# Fitting a nanobody to AMP nucleosidase

A glutamate projects from a helix of AMP nucleosidase from Ignavibacteria bacterium, offering hydrogen bonds beside a patch of aromatic rings. This surface is the target of a 112-residue nanobody. All structures and binding outcomes here are computer predictions, not measurements.

Target sequence: MNKIITIFGSSFPKPGKDEYEFACNLGKKLGKSGFDICNGGFYGTMEASAKGAAEAGISTIGVTIDSFGLKANKFIQTEIKCKNLFERISKLIELGDGYIILKGGTGTLLEFSAVWELANKKMIKKKPLVAYKDYWNDLVKLIDQRMILEKRDKGIVFLSDNIEEIVSYLKFCLEK

Starting nanobody: EVQLVESGGGLVQAGGSLRLSCVASGITLGENIFAWYRQPPGNERDWVATIGEYFTVYADSVKGRFTVSRDNAKNTLYLQMNSLEPEDTATYYCWDYNNRIWGQGTLVTVSS

Backbone model:
């Protein structure tokens, strides 16, 4: 059974733009490395990563919300429909063996925070969490400083913006 | 005042070996995450290897030939490069993920 990487990110990026192309190349490299992909199933980085995965010949699971009135992008092979936002987030986390947080707004931040807290509480044991380096670095540093003050675990989030490094890190963590 | 200083670069024939050092000052290596990157002539900086407290990962192009290590007593990060090929020619940099600091780089030239 292939390990599943859940990718969170913005629906804003368009084909041909840097964020979209990064997500597409990431999906392709993950697929070529033997991972399956899970995401929110709609547009932007969700579409891009699913497109890259499809080019590598692997399956993508889309976890969608019916109330948005949107169709899953054409690269989704398996769609799981959820009733509301928190059910969708819960399913996205449950399906993932590891997580990548790309650039995004408050929706992406909510997902990031949920995964991070579950890892902090050891409720998702041995599941790696990667976040896009330059975008999330200052937030991660801020929160890690607070975690140190509270004598809790720091360094849960691995920061990277290099696709080969991200995929190599995930393989290291998940092939044990 | 955190500084990283690479050394050990030079000219080496294909098939040869070289060990690079990255000496940290103003910090202890400790549990920090460090990487080696390299910049081939006329190209962008590219990832080589990353070492953290509990993990070490390598780019496919160097896996099996390069080994990264750390010596906390000497506050030094190493890159052991074996079976060097002309495509390994580059300026090699160390990077500290925690302090977001690059070293100055050390040039490695692999002749055929």
């Amino acid at each position: 059974m292939n390990k599943i990487i859940t990718i969170f990110g913005s629906s804003f990026p368009k084909p041909g733009k840097d964020e979209y192309e990064f997500a597409c190349n990431l999906g392709k490299k993950l697929g070529k490395s033997g991972f399956d992909i899970c995401n929110g199933g709609f547009y932007g980085t969700m579409e891009a990563s699913a497109k890259g995965a499809a080019e590598a010949g692997i399956s993508t699971i889309g976890v969608t919300i019916d109330s948005f009135g949107l169709k899953a992008n054409k690269f989704i092979q398996t769609e799981i429909k959820c009733k509301n936002l928190f059910e969708r987030i819960s399913k996205l986390i449950e399906l993932g063996d590891g997580y990548i947080i790309l650039k995004g707004g408050t929706g992406t931040l909510l997902e990031f925070s949920a995964v991070w807290e579950l890892a902090n509480k050891k409720m998702i044991k041995k599941k790696p969490l990667v976040a896009y380096k330059d975008y999330w670095n200052d937030l991660v540093k801020l929160i890690d400083q607070r975690m140190i003050l509270e004598k809790r675990d720091k360094g849960i989030v691995f920061l990277s913006d290099n696709i080969e490094e991200i995929v190599s890190y995930l393989k290291f963590c998940l092939e044990k | 005042e955190v500084q990283l200083v690479e050394s050990g670069g030079g000219l080496v024939q294909a098939g040869g070996s070289l060990r690079l050092s990255c000496v940290a000052s103003g910090i202890t290596l400790g549990e920090n995450i460090f990487a080696w990157y390299r910049q081939p002539p006329g190209n962008e900086r590219d990832w080589v290897a990353t070492i953290g407290e509990y993990f070490t990962v390598y780019a496919d192009s160097v896996k099996g030939r390069f080994t990264v290590s750390r010596d906390n007593a000497k506050n030094t990060l190493y890159l052991q490069m074996n079976s060097l090929e002309p495509e390994d020619t580059a300026t090699y940099y160390c990077w500290d993920y925690n302090n977001r600091i690059w070293g100055q780089g050390t040039l490695v030239t692999v002749s055929s």

Numbering runs sequentially along each chain rather than by an antibody scheme. The target's glutamate is Glu165, and its aromatic patch comprises Phe158, Tyr169 and Phe172. Mutations are always in the binder, and each mutant is built from and compared with the incumbent, the best design so far.

## Glu165 and the aromatic patch

Q: Binder Tyr54 in CDR2 grazes target Phe172, while Tyr97 in CDR3 packs against and hydrogen-bonds to target Glu165. Does Tyr54Ala with Tyr97Phe help, hurt or make no difference?

A: It hurts predicted binding badly, and no reliable pose emerges. Losing the hydrogen-bonding hydroxyl at 97 is a plausible cause, though Tyr54Ala may contribute.

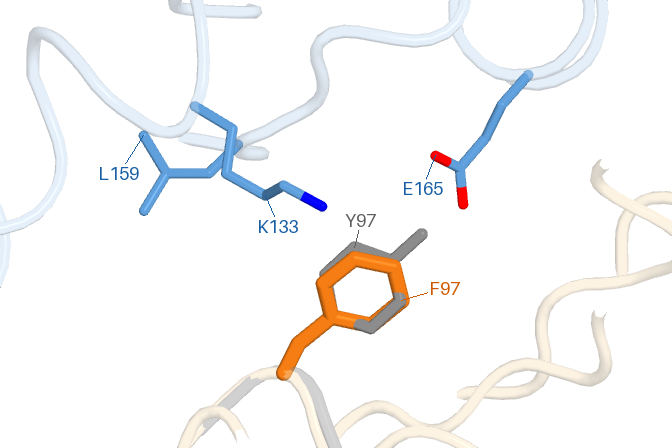
Tyr97Phe overlaid on the incumbent's pose, with the old side chain gray, the new one orange, and target Lys133, Leu159 and Glu165 blue. Each close-up shows one of several predicted models, with close polar atoms joined by dashes; the discussion ignores those that don't recur across predictions.

Q: Binder Glu31 in CDR1 forms a salt bridge with target Lys154, and Phe55 in CDR2 spans the aromatic patch. Is Glu31Trp with Phe55Tyr an improvement?

A: No, a large predicted regression, with no dependable placement. Either the lost charge pair or a hydroxyl forced among the rings could be responsible.

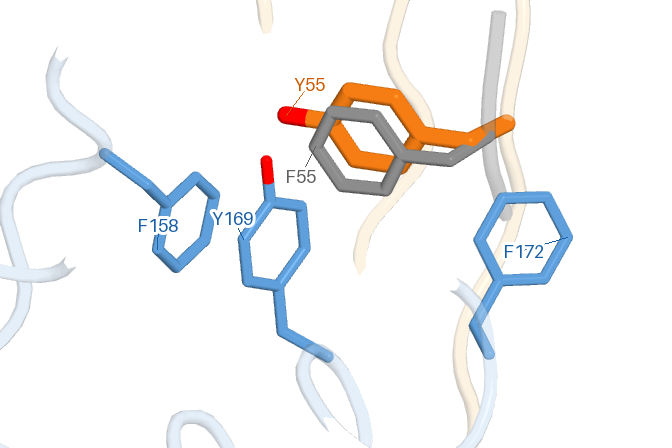
Phe55Tyr beside target Phe158, Tyr169 and Phe172.

Q: Binder Arg100 in CDR3 rests on target Asn137 and pairs with Asp138. Does Arg100Asn, with Tyr54Glu at the patch's edge and Phe55Ile over its rings, enhance binding?

A: No, it reduces predicted binding. Ile55 misses target Phe158 and Asn100 loses the salt bridge. These losses seem to outweigh new contacts from binder Tyr37 to Glu165 and binder Tyr97 to Phe158.

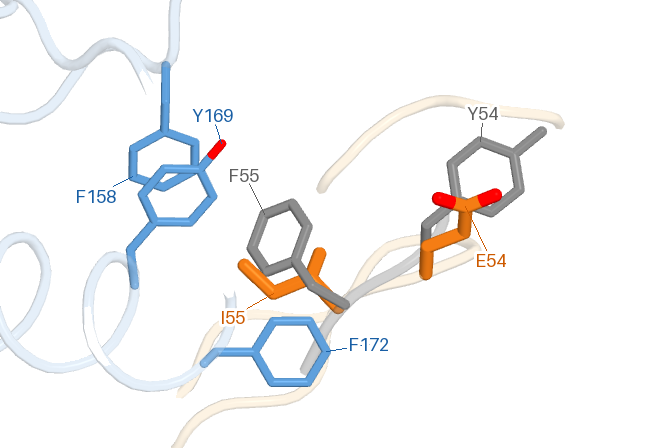
Phe55Ile and Tyr54Glu with target Phe158, Tyr169 and Phe172.

Q: Binder Thr56 in CDR2 brushes target Phe172, and Tyr97 bonds to target Glu165. How does Thr56Ile with Tyr97Phe rate?

A: It hurts severely in the prediction, leaving the pose uncertain. Both mutants containing Phe97 fare badly, which suggests a need for a polar group there, although neither isolates the mutation.

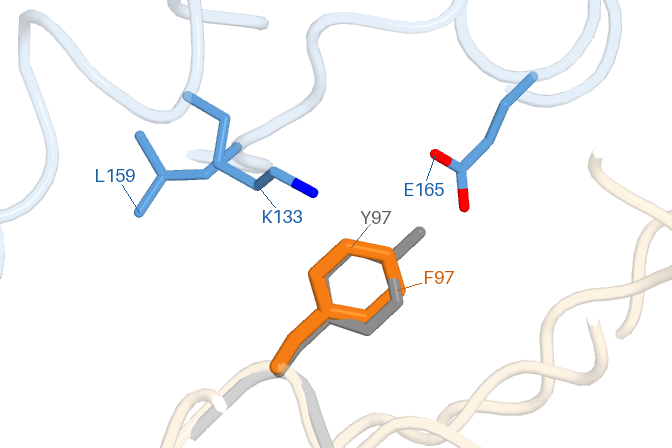
Tyr97Phe overlaid on the incumbent's pose, near target Lys133, Leu159 and Glu165.

Q: Binder Val57 lies against target Ser168 and Phe172, which Thr56 only skims. Does Thr56Ala with Val57Met improve binding?

A: No; modelled binding is about the same, so the starting design remains the incumbent. Met57 meets target Ser168 and Tyr169, and binder Tyr37 bonds to Glu165, but binder Phe55 slips off Phe158 and Tyr169. Gains and losses may cancel.

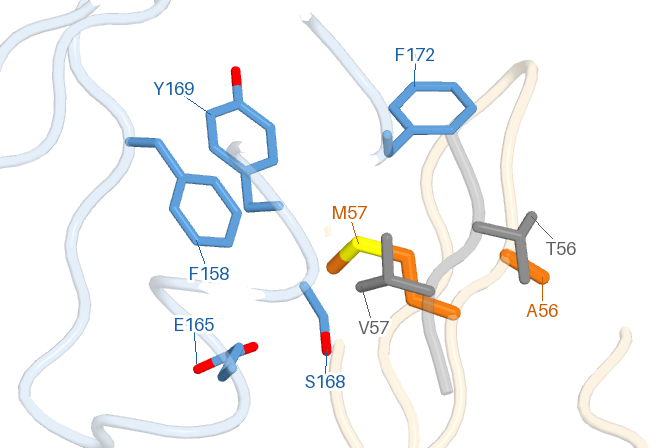
Val57Met and Thr56Ala with target Phe158, Glu165, Ser168, Tyr169 and Phe172.

## The target's strand and flanking helices

Q: Binder Tyr54 grazes target Phe172, and Arg100 engages target Asn137 and Asp138. Does Tyr54Phe with Arg100Asp enhance binding?

A: Yes, it enhances predicted binding, and both mutations carry forward. Phe54 remains peripheral, and Asp100 has no lasting contact. Binder Tyr97, however, trades its Glu165 hydrogen bond for one to the backbone of target Leu159, and settles against Phe158 and Leu159. This closer fit to the strand may outweigh the lost salt bridge.

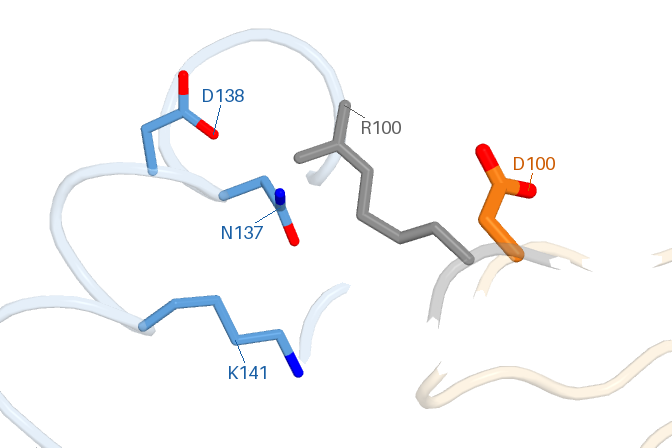
Arg100Asp with target Asn137, Asp138 and Lys141.

Q: Binder Ile33 in CDR1 leans on target Phe158, Phe55 covers the patch, and Ala59 in CDR2 just reaches target Glu164. Does combining Ile33Leu, Phe55Leu and Ala59Ser help, hurt or do neither?

A: It hurts computed binding greatly, and no convincing pose is found. Both leucines preserve hydrophobicity, so shape may matter around Phe158, though the serine cannot be excluded.

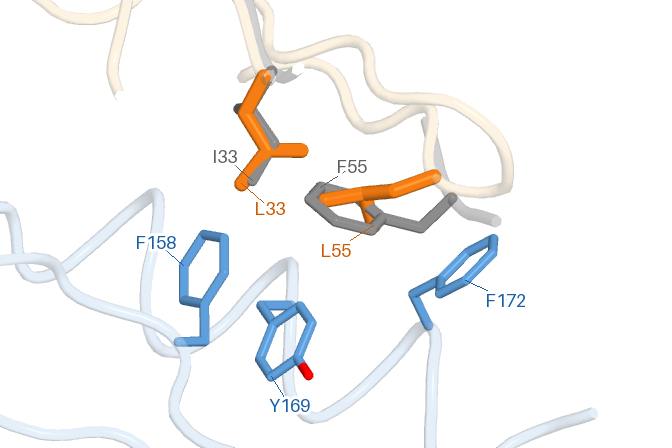
Phe55Leu and Ile33Leu with target Phe158, Tyr169 and Phe172.

Q: With binder Phe55 still across the patch and Ala59 near target Glu164, is Phe55Val with Ala59Gln an improvement?

A: No, a steep predicted regression. Gln59 rests against target Glu164, but Val55 touches only Tyr169 and Phe172 of the patch. Like isoleucine, valine is probably too short to reach Phe158 as well.

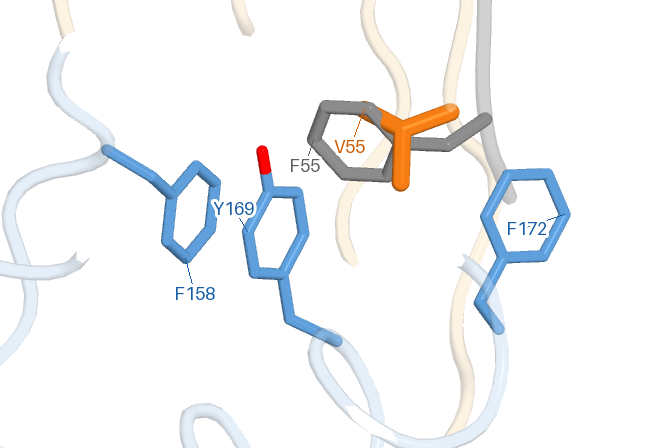
Phe55Val facing target Phe158, Tyr169 and Phe172.

Q: Binder Val57 contacts target Ser168 and Phe172, while Tyr97 lies on target Phe158 and Leu159, bonding to the latter's backbone. Does Val57Ile with Tyr97Gln enhance binding?

A: Yes, modelled binding strengthens, and this mutant becomes the incumbent. Ile57 adds target Tyr169, and Gln97 keeps the backbone bond, suggesting that 97 needs no ring. Binder Thr50 now meets target Phe158, while binder Tyr37 and Asn99 bond to target Glu165 and Lys141, respectively. A salt bridge from binder Asp60 to target Lys29 is lost.

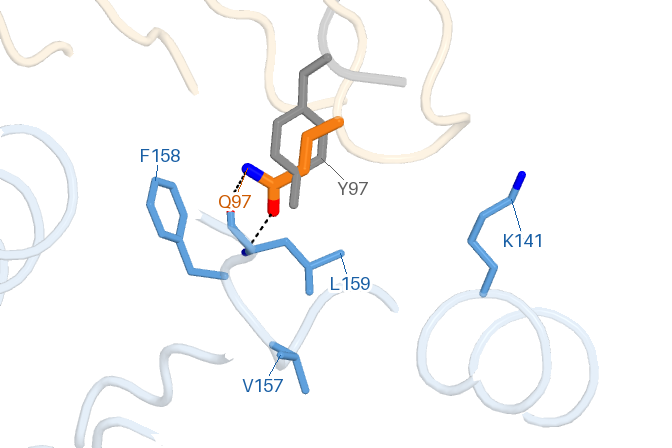
Tyr97Gln with target Lys141, Val157, Phe158 and Leu159.

## The CDR3 side of the interface

Q: Binder Thr56 now lacks a regular partner, and Asn99 makes a backbone hydrogen bond with target Lys141. Is Thr56Leu with Asn99Tyr helpful, harmful or neutral?

A: Neutral in the prediction, so neither is kept. Tyr99 retains the bond, presumably because it uses the backbone, and Leu56 only brushes target Phe172. Binder Gln97 gains a bond to target Val157, perhaps offset by binder Asp100 nearing the like-charged target Asp138.

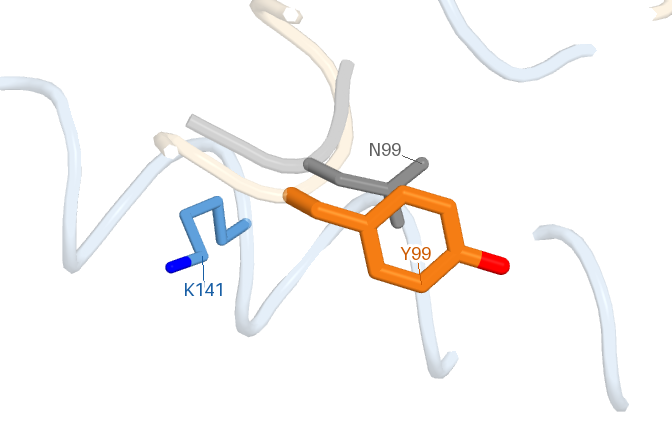
Asn99Tyr beside target Lys141.

Q: Binder Phe34 in CDR1 has no consistent contact, Asn98 now grazes target Lys141, and Asp100 now touches and hydrogen-bonds to target Asn137. Do Phe34Leu, Asn98Ser and Asp100Asn together improve binding?

A: Yes, a predicted improvement, and all three are kept. Leu34 and Ser98 add no contacts, and Asn100 still rests on target Asn137. Binder Tyr37 gains a hydrogen bond to target Lys133, and Gln97 one to the backbone of target Val157. Removing negative charge near target Asp138 may help, but no mutation earns sole credit.

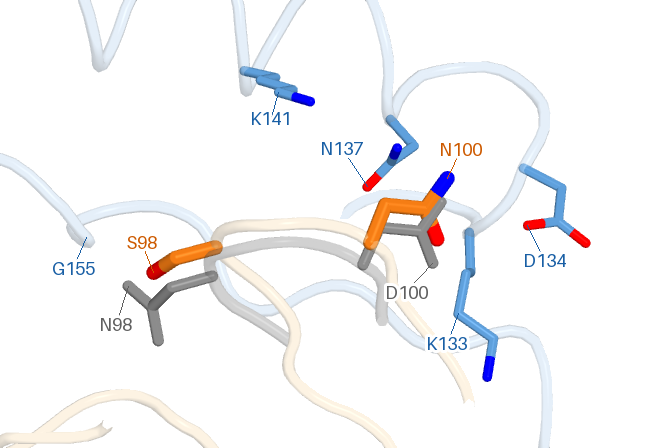
Asp100Asn and Asn98Ser with target Lys133, Asp134, Asn137, Lys141 and Gly155.

Q: Binder Thr50 in CDR2 touches target Phe158 and bonds to Glu165, while binder Gln97 bonds to the strand's backbone. Does Thr50Gln with Gln97Arg enhance binding?

A: No, predicted binding falls sharply, with no trustworthy pose. Both replacements are longer and may overshoot closely spaced hydrogen-bond partners.

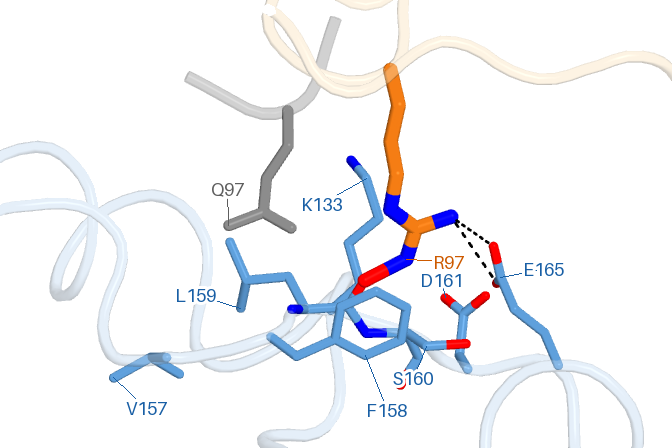
Gln97Arg among target Lys133, Val157, Phe158, Leu159, Ser160, Asp161 and Glu165.

## CDR2 and the rim

Q: Binder Phe54 skims target Phe172, and Ile57 nestles against target Ser168, Tyr169 and Phe172. How does Phe54Tyr with Ile57Thr rate?

A: It hurts modelled binding heavily. Tyr54 stays marginal, whereas Thr57 keeps only target Ser168. The likelier cause is the smaller, polar threonine abandoning both rings.

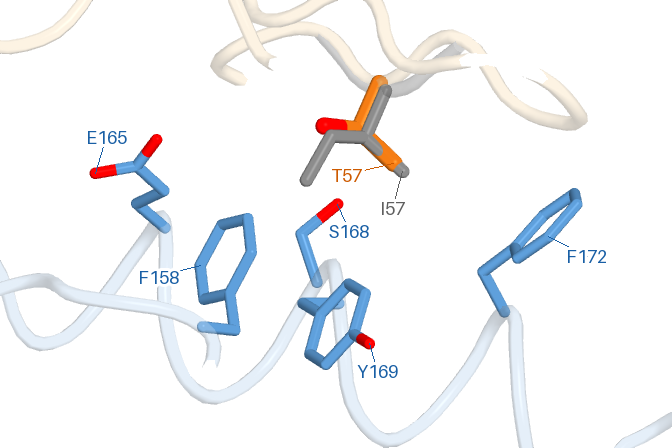
Ile57Thr with target Phe158, Glu165, Ser168, Tyr169 and Phe172.

Q: Binder Phe54 lightly touches target Phe172, and Asn100 sits on target Asn137. Is Phe54Ile with Asn100Leu an improvement?

A: No; predicted binding is neither better nor worse, and the incumbent stays. Ile54 remains peripheral, and Leu100 adds target Lys141 without evident benefit. Both rim positions appear tolerant.

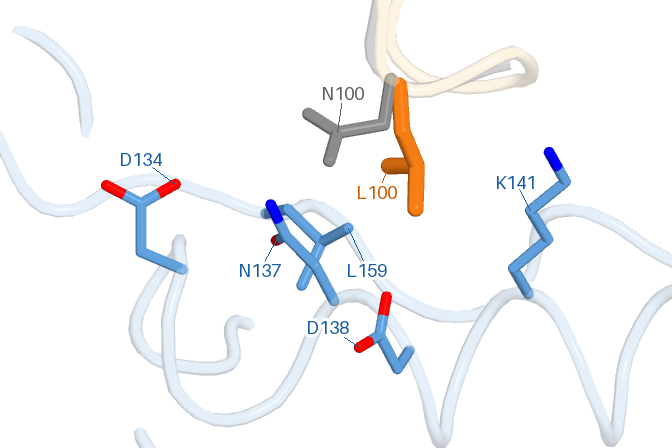
Asn100Leu with target Asp134, Asn137, Asp138, Lys141 and Leu159.

Q: Binder Ile57 contacts target Ser168, Tyr169 and Phe172, while binder Tyr58 and Ala59 graze target Ser168 and Glu164, respectively. Do Ile57Leu, Tyr58Arg and Ala59Arg enhance binding?

A: No, they reduce computed binding. Arg59 forms a salt bridge with target Glu164 and Arg58 stays marginal, but Leu57 loses target Phe172, and binder Trp47 leaves Ser168. The charge pair apparently cannot repay the lost packing.

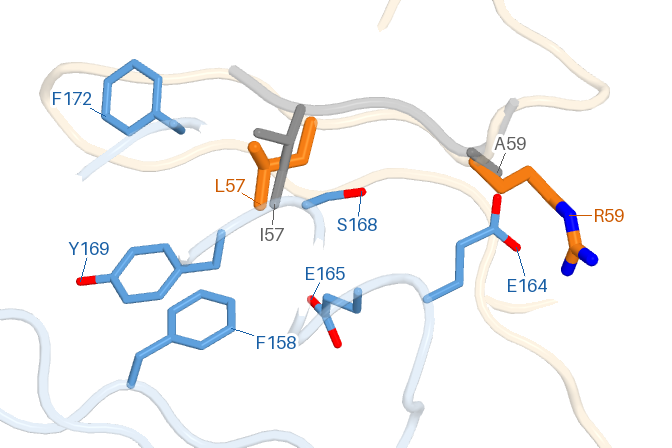
Ile57Leu and Ala59Arg with target Phe158, Glu164, Glu165, Ser168, Tyr169 and Phe172.

## The whole interface

The best design carries Phe34Leu, Tyr54Phe, Val57Ile, Tyr97Gln, Asn98Ser and Arg100Asn. It has a confidently modelled interface and is predicted to bind far better than the start.

Final nanobody: EVQLVESGGGLVQAGGSLRLSCVASGITLGENILAWYRQPPGNERDWVATIGEFFTIYADSVKGRFTVSRDNAKNTLYLQMNSLEPEDTATYYCWDQSNNIWGQGTLVTVSS

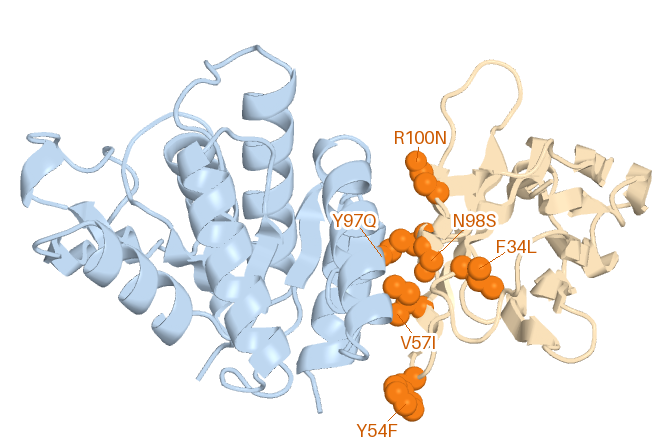
The final complex, with the target pale blue, the binder pale orange, and side chains that differ from the start as orange spheres.

The predictions favor well-fitted hydrophobic cover for the target's aromatic patch: binder Ile33, a phenylalanine at 55 and an isoleucine at 57. Beside it, they favor hydrogen bonds to target Glu165 from binder Thr50 and framework residues Tyr37 and Trp47. Binder position 97 suits a neutral polar side chain, such as glutamine, that can pair with the backbone of target Val157 and Leu159. Positions 54 and 100 allow more variety, though an uncharged residue at 100 seems preferable to aspartate.

Because mutations always come in groups, the cautions are inferences. The predictions argue against replacing binder Phe55, putting a small polar residue at 57, lengthening Thr50, placing phenylalanine or arginine at 97, or trading central packing for a salt bridge at the rim.